Side-chain changes in a nanobody modelled against a Cytobacillus firmus methyltransferase domain

A site built from helix and β-strand poses a mixed chemical problem: a binder must cover nonpolar side chains, accommodate the charges beside them and satisfy exposed backbone groups. The target here is a methyltransferase domain-containing protein from Cytobacillus firmus, possibly just one domain of it, and the binder is a 126-residue nanobody. All structures and changes in binding described here are computed, and none has been measured.

Target sequence: MESDLFRLLHEKISAVIDTYSADSDTPAFILDAGCGEGSHLEKILGNSRNRTLTGIGLDLSKAGIAQAAKRYKQSIWLVGDLAKSPLADHSMNVILNIFSPSNYKEFKRILVPDGLIIKVVP

Starting nanobody: QVQLVESGGGSVQAGGSLRLSCAASGNTLSNYALGWFRQAPGKEREGVAALDGETGRTYYADSVKGRFTVSLDNAKNTVYLQMNSLKPEDTALYYCAALRQRSPDEGGDVIFYGYWGQGTQVTVSA

Structure prediction before any mutation:
Amino acid sequence: MESDLFRLLHEKISAVIDTYSADSDTPAFILDAGCGEGSHLEKILGNSRNRTLTGIGLDLSKAGIAQAAKRYKQSIWLVGDLAKSPLADHSMNVILNIFSPSNYKEFKRILVPDGLIIKVVP
Amino acid sequence: QVQLVESGGGSVQAGGSLRLSCAASGNTLSNYALGWFRQAPGKEREGVAALDGETGRTYYADSVKGRFTVSLDNAKNTVYLQMNSLKPEDTALYYCAALRQRSPDEGGDVIFYGYWGQGTQVTVSA
């Protein structure tokens, strides 16, 4: 609950995801690439109306991921390098990249063909 | 591209009022998410108020609800923070921020860009 502007940002991101998944009942996966301790992903999931959306957080920080896994039980939390992620080809419907370095080669590998990338540039 | 310049800071005694302004140049703010932040010495930066320039919806930190009001004047391209019933704990550097969503019609990517002002000092004496 650090910033009301970030709350608004999370709501706008959730609205984009809801528009992207409108008229779809298909289960979907959303990756937070560089998720830290997981608060962005969880707030975005909490705002979304898509109840079939499964969250995955990936970060190099073992401490951040351990904190996320203790706090947020409904998402999957992975320690890993985005450049060598453990995710399968074409397995993610949405990729979030919030204030973190991008790896578009890896994003394209793991993203489904009509998948969505949402980036927030500081 | 937008540039943000804050003004209206100063010194005031507890119980007083100040109005901060954040004037934008470059682009209009009506499609932006807008916010005011503050940082006191030795403390983490915190959000104070936010306004959705598109819908007009406003948000406030609990510590300022009922005392502070954020607003947007589209004709002047300026966002305001009206601060009433000021307390010494409101002493901080105040700065505004704006977030813009880029159009999602470019290959599926959606990009949000952030713009930040330099800040204006508010000092509240007991």

Numbering is sequential along each chain rather than by an antibody scheme. In the starting model, the binder's CDR1, CDR2 and framework meet the target's N-terminal helix, while CDR3 pairs with the target strand from I117 to V121. Each mutant is made from, and compared with, the best design so far, called the incumbent. All changes are in the binder.

With F112L in CDR3, predicted affinity decreases. F112 lies against target L9, K12, I13, I118 and V120, between helix and strand, and its backbone hydrogen-bonds to K119 and V121. The mutant cannot be placed with confidence. Leucine is also nonpolar, so the ring's size and flat shape probably matter.

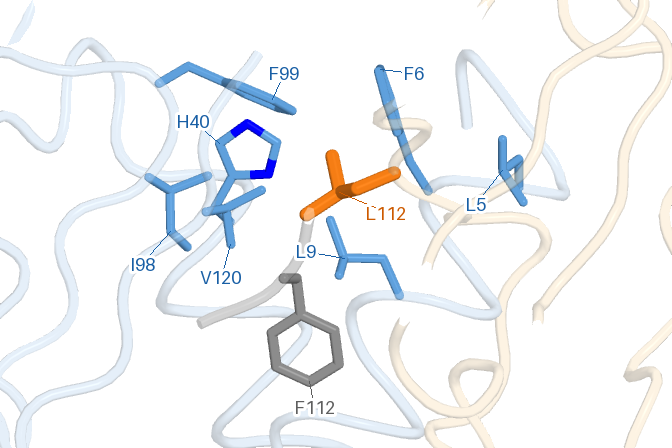
F112L, laid onto the earlier pose near target L9 and V120, with the old side chain gray, the new one orange and target residues blue. Throughout, dashed lines are the polar contacts of just the one model drawn; the discussion ignores those that don't recur across predictions.

D109E, also in CDR3, increases predicted affinity. The aspartate touches only target I117, whereas the glutamate also rests against target Y104 and hydrogen-bonds to it. Binder G108 gains a backbone hydrogen bond with I117. Since the charge is the same, the benefit likely comes from the reach of an extra methylene. This mutant becomes the incumbent.

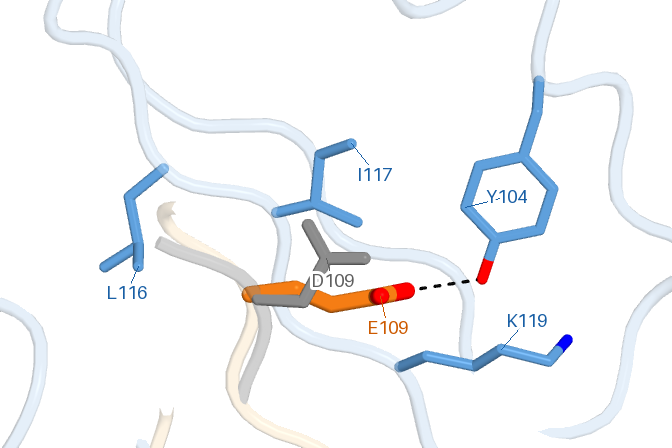
D109E with target Y104, L116, I117 and K119.

The CDR2 pair E54T/Y59D leaves predicted affinity about the same. E54 only grazes target K12 in the incumbent, and threonine makes no stable contact. D59 gives up the tyrosine's contact with target L8 and hydrogen bond to E11, and forms a salt bridge with R7 while sitting near the like-charged D4. Binder A33 and D52 also lose L8. Gains and losses may cancel, and the incumbent stays.

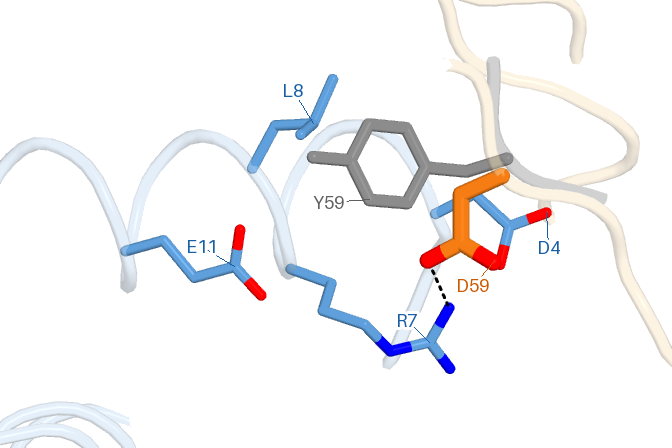
Y59D with target D4, R7, L8 and E11.

Predicted affinity falls sharply for L34R/F112L, which yields no reliable pose. L34, in CDR1, hardly reaches target L5, but this position usually points into a nanobody's core, where a charge would be costly. That may compound the loss of the F112 ring, already unfavorable alone.

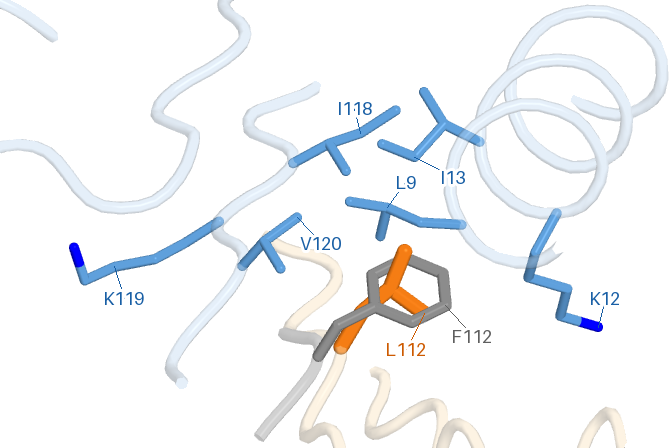
F112L with target L9, K12, I13, I118, K119 and V120.

A97S/G108S/Y113L/G114S, all in CDR3, has little effect on predicted affinity and is not kept. S97 loses a marginal contact with target L5. S108 and S114 retain their backbone bonds to target I117 and V121, S114 adds a hydrogen bond to the V121 backbone, and L113 touches V121 as tyrosine did. Elsewhere, binder F37, A50 and A61 lose contacts with target S3 and D4. The strand pairing appears to tolerate different side chains at these positions.

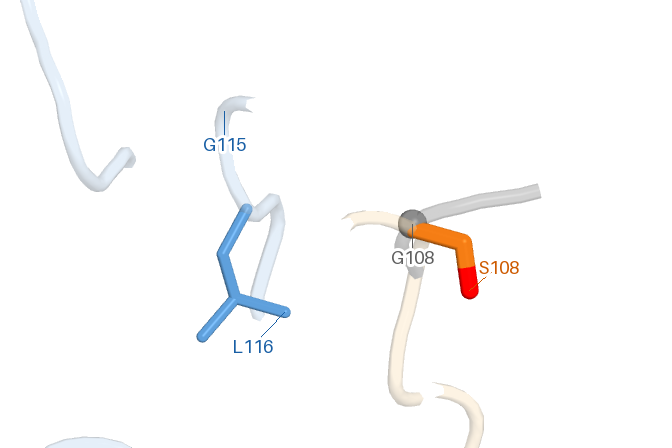
G108S beside target G115 and L116.

When CDR2 carries Y59R, predicted affinity falls. The tyrosine's contacts with target D4, L8 and E11 give way to an uncertain pose. Arginine might have paired with the acidic residues, but it would also bring positive charge near target R7. Repulsion there is a plausible explanation, consistent with aspartate having been tolerated alongside E54T.

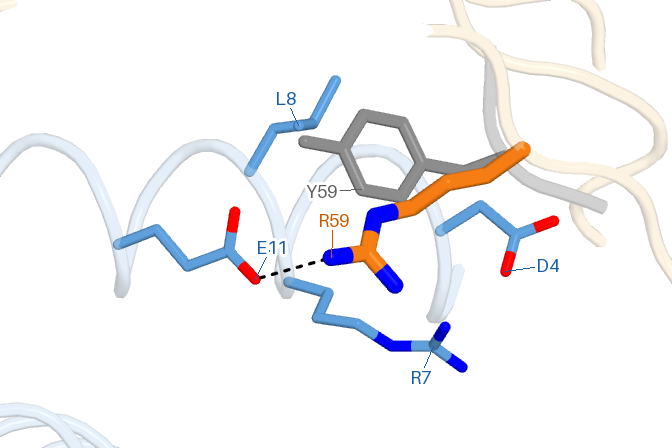
Y59R with target D4, R7, L8 and E11.

D52G/V110M/F112H/Y113E produces a large decrease in predicted affinity. In the incumbent, binder D52 forms a salt bridge with target K12, V110 touches V16, F112 sits between helix and strand, and Y113 covers V121. The mutant has no dependable pose. A smaller, polar ring at 112 is a likely liability, although the effects of the four changes cannot be separated.

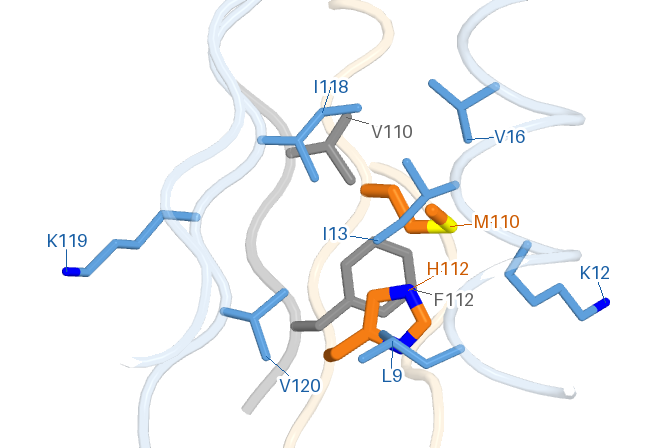
F112H and V110M with target L9, K12, I13, V16 and I118 to V120.

For A33L/G108R/I111T/G114L, predicted affinity rises markedly. In CDR1, L33 extends alanine's contact with target L8 to L9 and K12. In CDR3, R108 lies along target Y20, D114, G115 and L116, and T111 settles against K119, which isoleucine only brushed. Binder L114 reaches target F6, F99 and P122. Both former glycines keep their backbone bonds to the strand. Larger side chains covering previously unused surface probably explain the gain, though no single change can be credited. All four pass into the new incumbent.

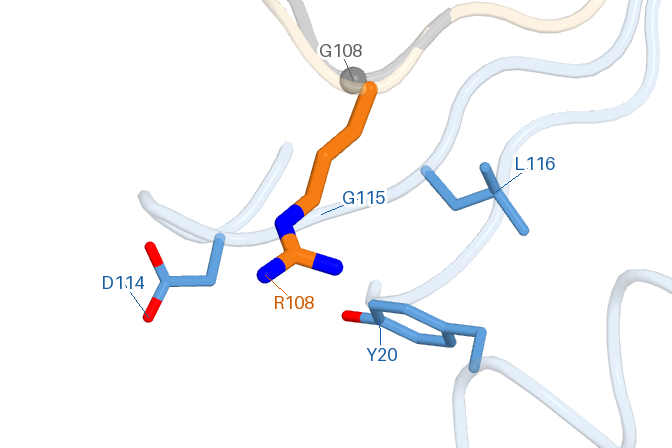
G108R with target Y20, D114, G115 and L116.

R108Y decreases predicted affinity. The tyrosine keeps the backbone bond to target I117 and the contact with target D114, but loses Y20, G115 and L116. A long, flexible side chain seems to follow this surface better than a rigid ring. Arginine's charge may also suit the nearby aspartate, although no salt bridge is modelled. R108 stays.

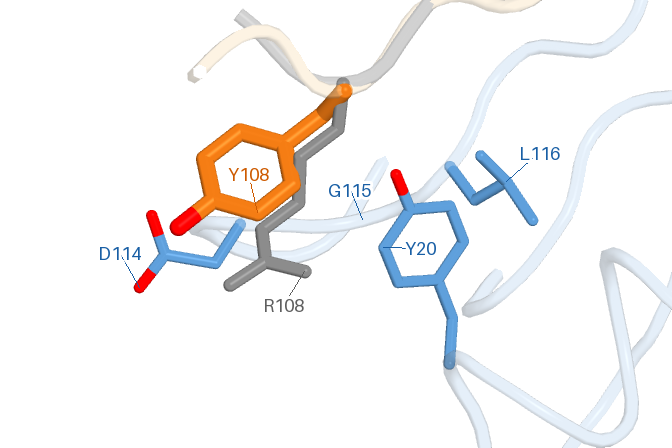
R108Y with target Y20, D114, G115 and L116.

A steep fall in predicted affinity follows L34M/R57N/Y59W/L114K. M34, like leucine, scarcely meets target L5. In CDR2, N57 loses arginine's salt bridge to target E11, while W59 still touches D4 and R7 but loses L8 and the tyrosine's hydrogen bonds. Binder K114 forms a salt bridge with target E2, abandoning F6, F99, P122 and the backbone pairing with V121. An exposed ion pair is probably poor compensation for that nonpolar contact, but the CDR2 changes may contribute too.

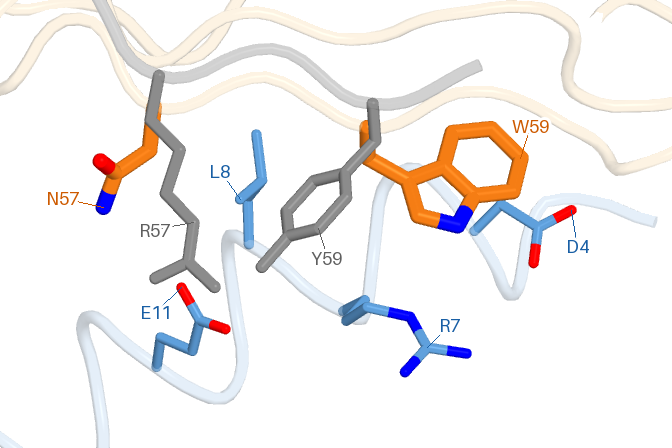
Y59W and R57N with target D4, R7, L8 and E11.

With D52Y/V110Q, predicted affinity decreases greatly. Y52 replaces the salt bridge to target K12 with a hydrogen bond and loses L8, and binder E54 loses its own salt bridge to K12. Q110 keeps the backbone bonds to target I117 and K119 and touches V16. Leaving K12 without its acidic partners may be the main cost, though a polar amide beside V16 could also be unfavorable.

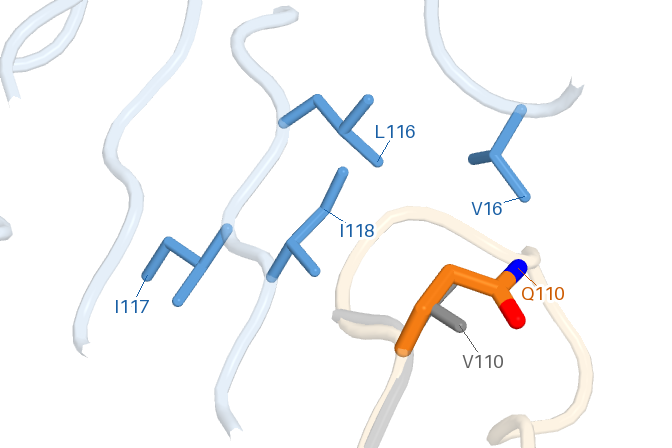
V110Q with target V16, L116, I117 and I118.

Predicted affinity increases with the CDR3 pair L99I/Y113T. I99 keeps target L5 and L9 but loses F6, and T113 touches V121 as before. Binder R57 is no longer close to the like-charged target R7, but loses its salt bridge to E11. These contacts do not explain the gain. Both new residues are β-branched and may favor an extended CDR3 backbone. The mutant becomes the incumbent.

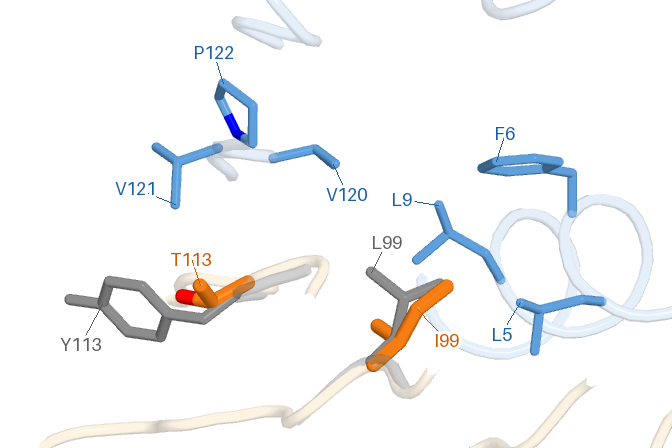
L99I and Y113T with target L5, F6, L9, V120, V121 and P122.

P104D/T113N leaves predicted affinity essentially unchanged. Binder position 104, in CDR3, has no lasting target contact as either residue. N113 only skims target V121, and binder R108 loses target Y20. These losses appear to cost little, and the incumbent is retained.

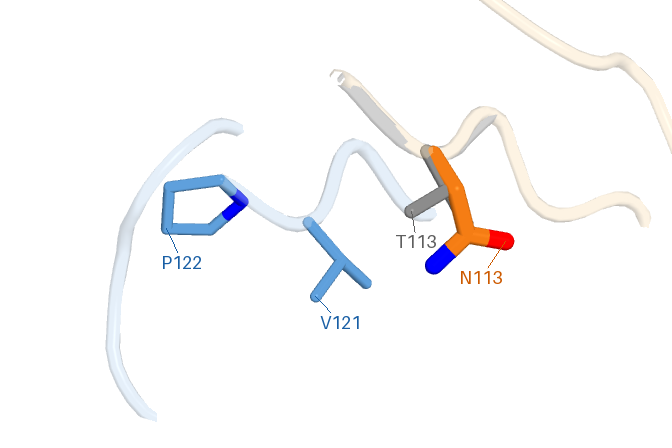
T113N beside target V121 and P122.

Predicted affinity also holds about level for G53A/T55S/Q101E/T113N, which is not adopted. CDR2 positions 53 and 55 make no consistent target contact before or after. In CDR3, E101 grazes target V16 and loses glutamine's faint contact with K12, while N113 again loosens from V121. Binder L33 loses target L9. The changes lie mostly at the margins of the interface, which may explain their small effect.

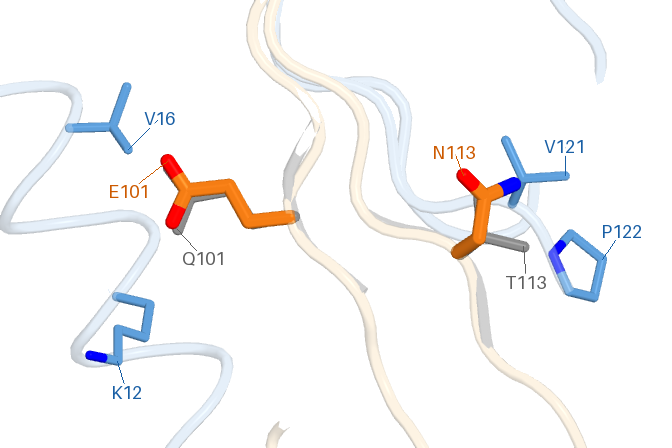
Q101E and T113N with target K12, V16, V121 and P122.

L33V/L114H makes predicted affinity fall substantially. The shorter V33 keeps target L8 and K12 but trades L9 for L5. Binder H114 keeps target F99 and the backbone bond to V121, but trades F6 for L5. Binder F37 also loses F6. Although R57 and Y59 regain polar bonds to target E11, these seem not to offset poorer nonpolar coverage. Either change could be responsible.

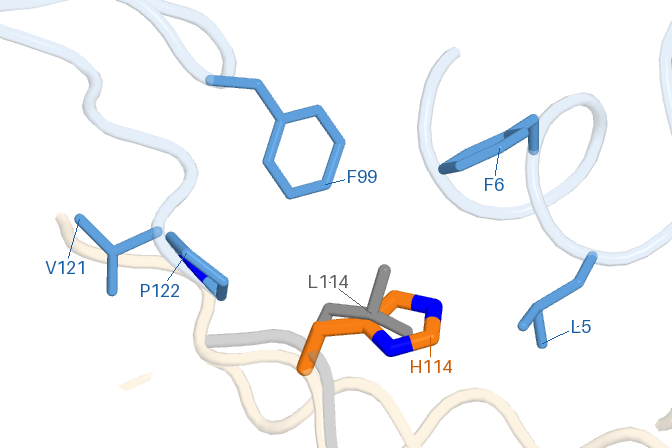
L114H with target L5, F6, F99, V121 and P122.

The best design overall carries A33L/L99I/G108R/D109E/I111T/Y113T/G114L. Its predicted affinity is far higher than that of the starting nanobody, and its interface is modelled with confidence.

Final nanobody: QVQLVESGGGSVQAGGSLRLSCAASGNTLSNYLLGWFRQAPGKEREGVAALDGETGRTYYADSVKGRFTVSLDNAKNTVYLQMNSLKPEDTALYYCAAIRQRSPDEGREVTFTLYWGQGTQVTVSA

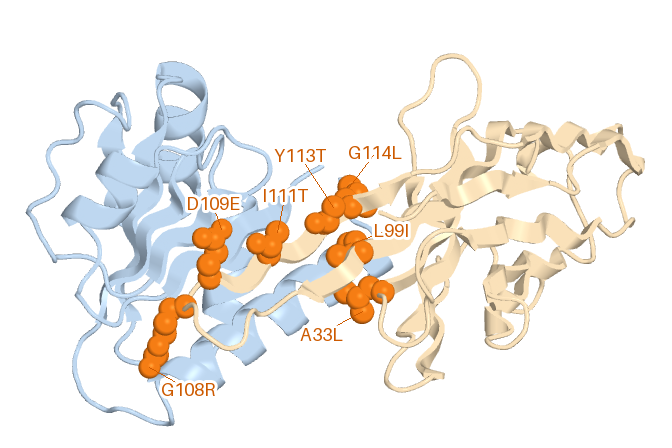
The final complex, with the target pale blue, the binder pale orange and side chains that differ from the start as orange spheres.

The predictions favor a CDR3 that pairs its backbone with target I117, K119 and V121 and sets phenylalanine at binder position 112 between helix and strand. Single changes support that ring, glutamate at 109 to reach target Y104, and arginine over tyrosine at 108. Combined changes suggest leucines at 33 and 114 to cover target L8, L9, F6 and F99, β-branched residues at 99 and 113, and an acidic residue at 52 facing target K12. Tyrosine suits binder position 59, while 53, 55, 101 and 104 appear permissive. The predictions argue against a smaller side chain at 112 or arginine at 59 and, less directly, against a charge at 34, lysine or histidine at 114, and leaving target K12 without a salt bridge.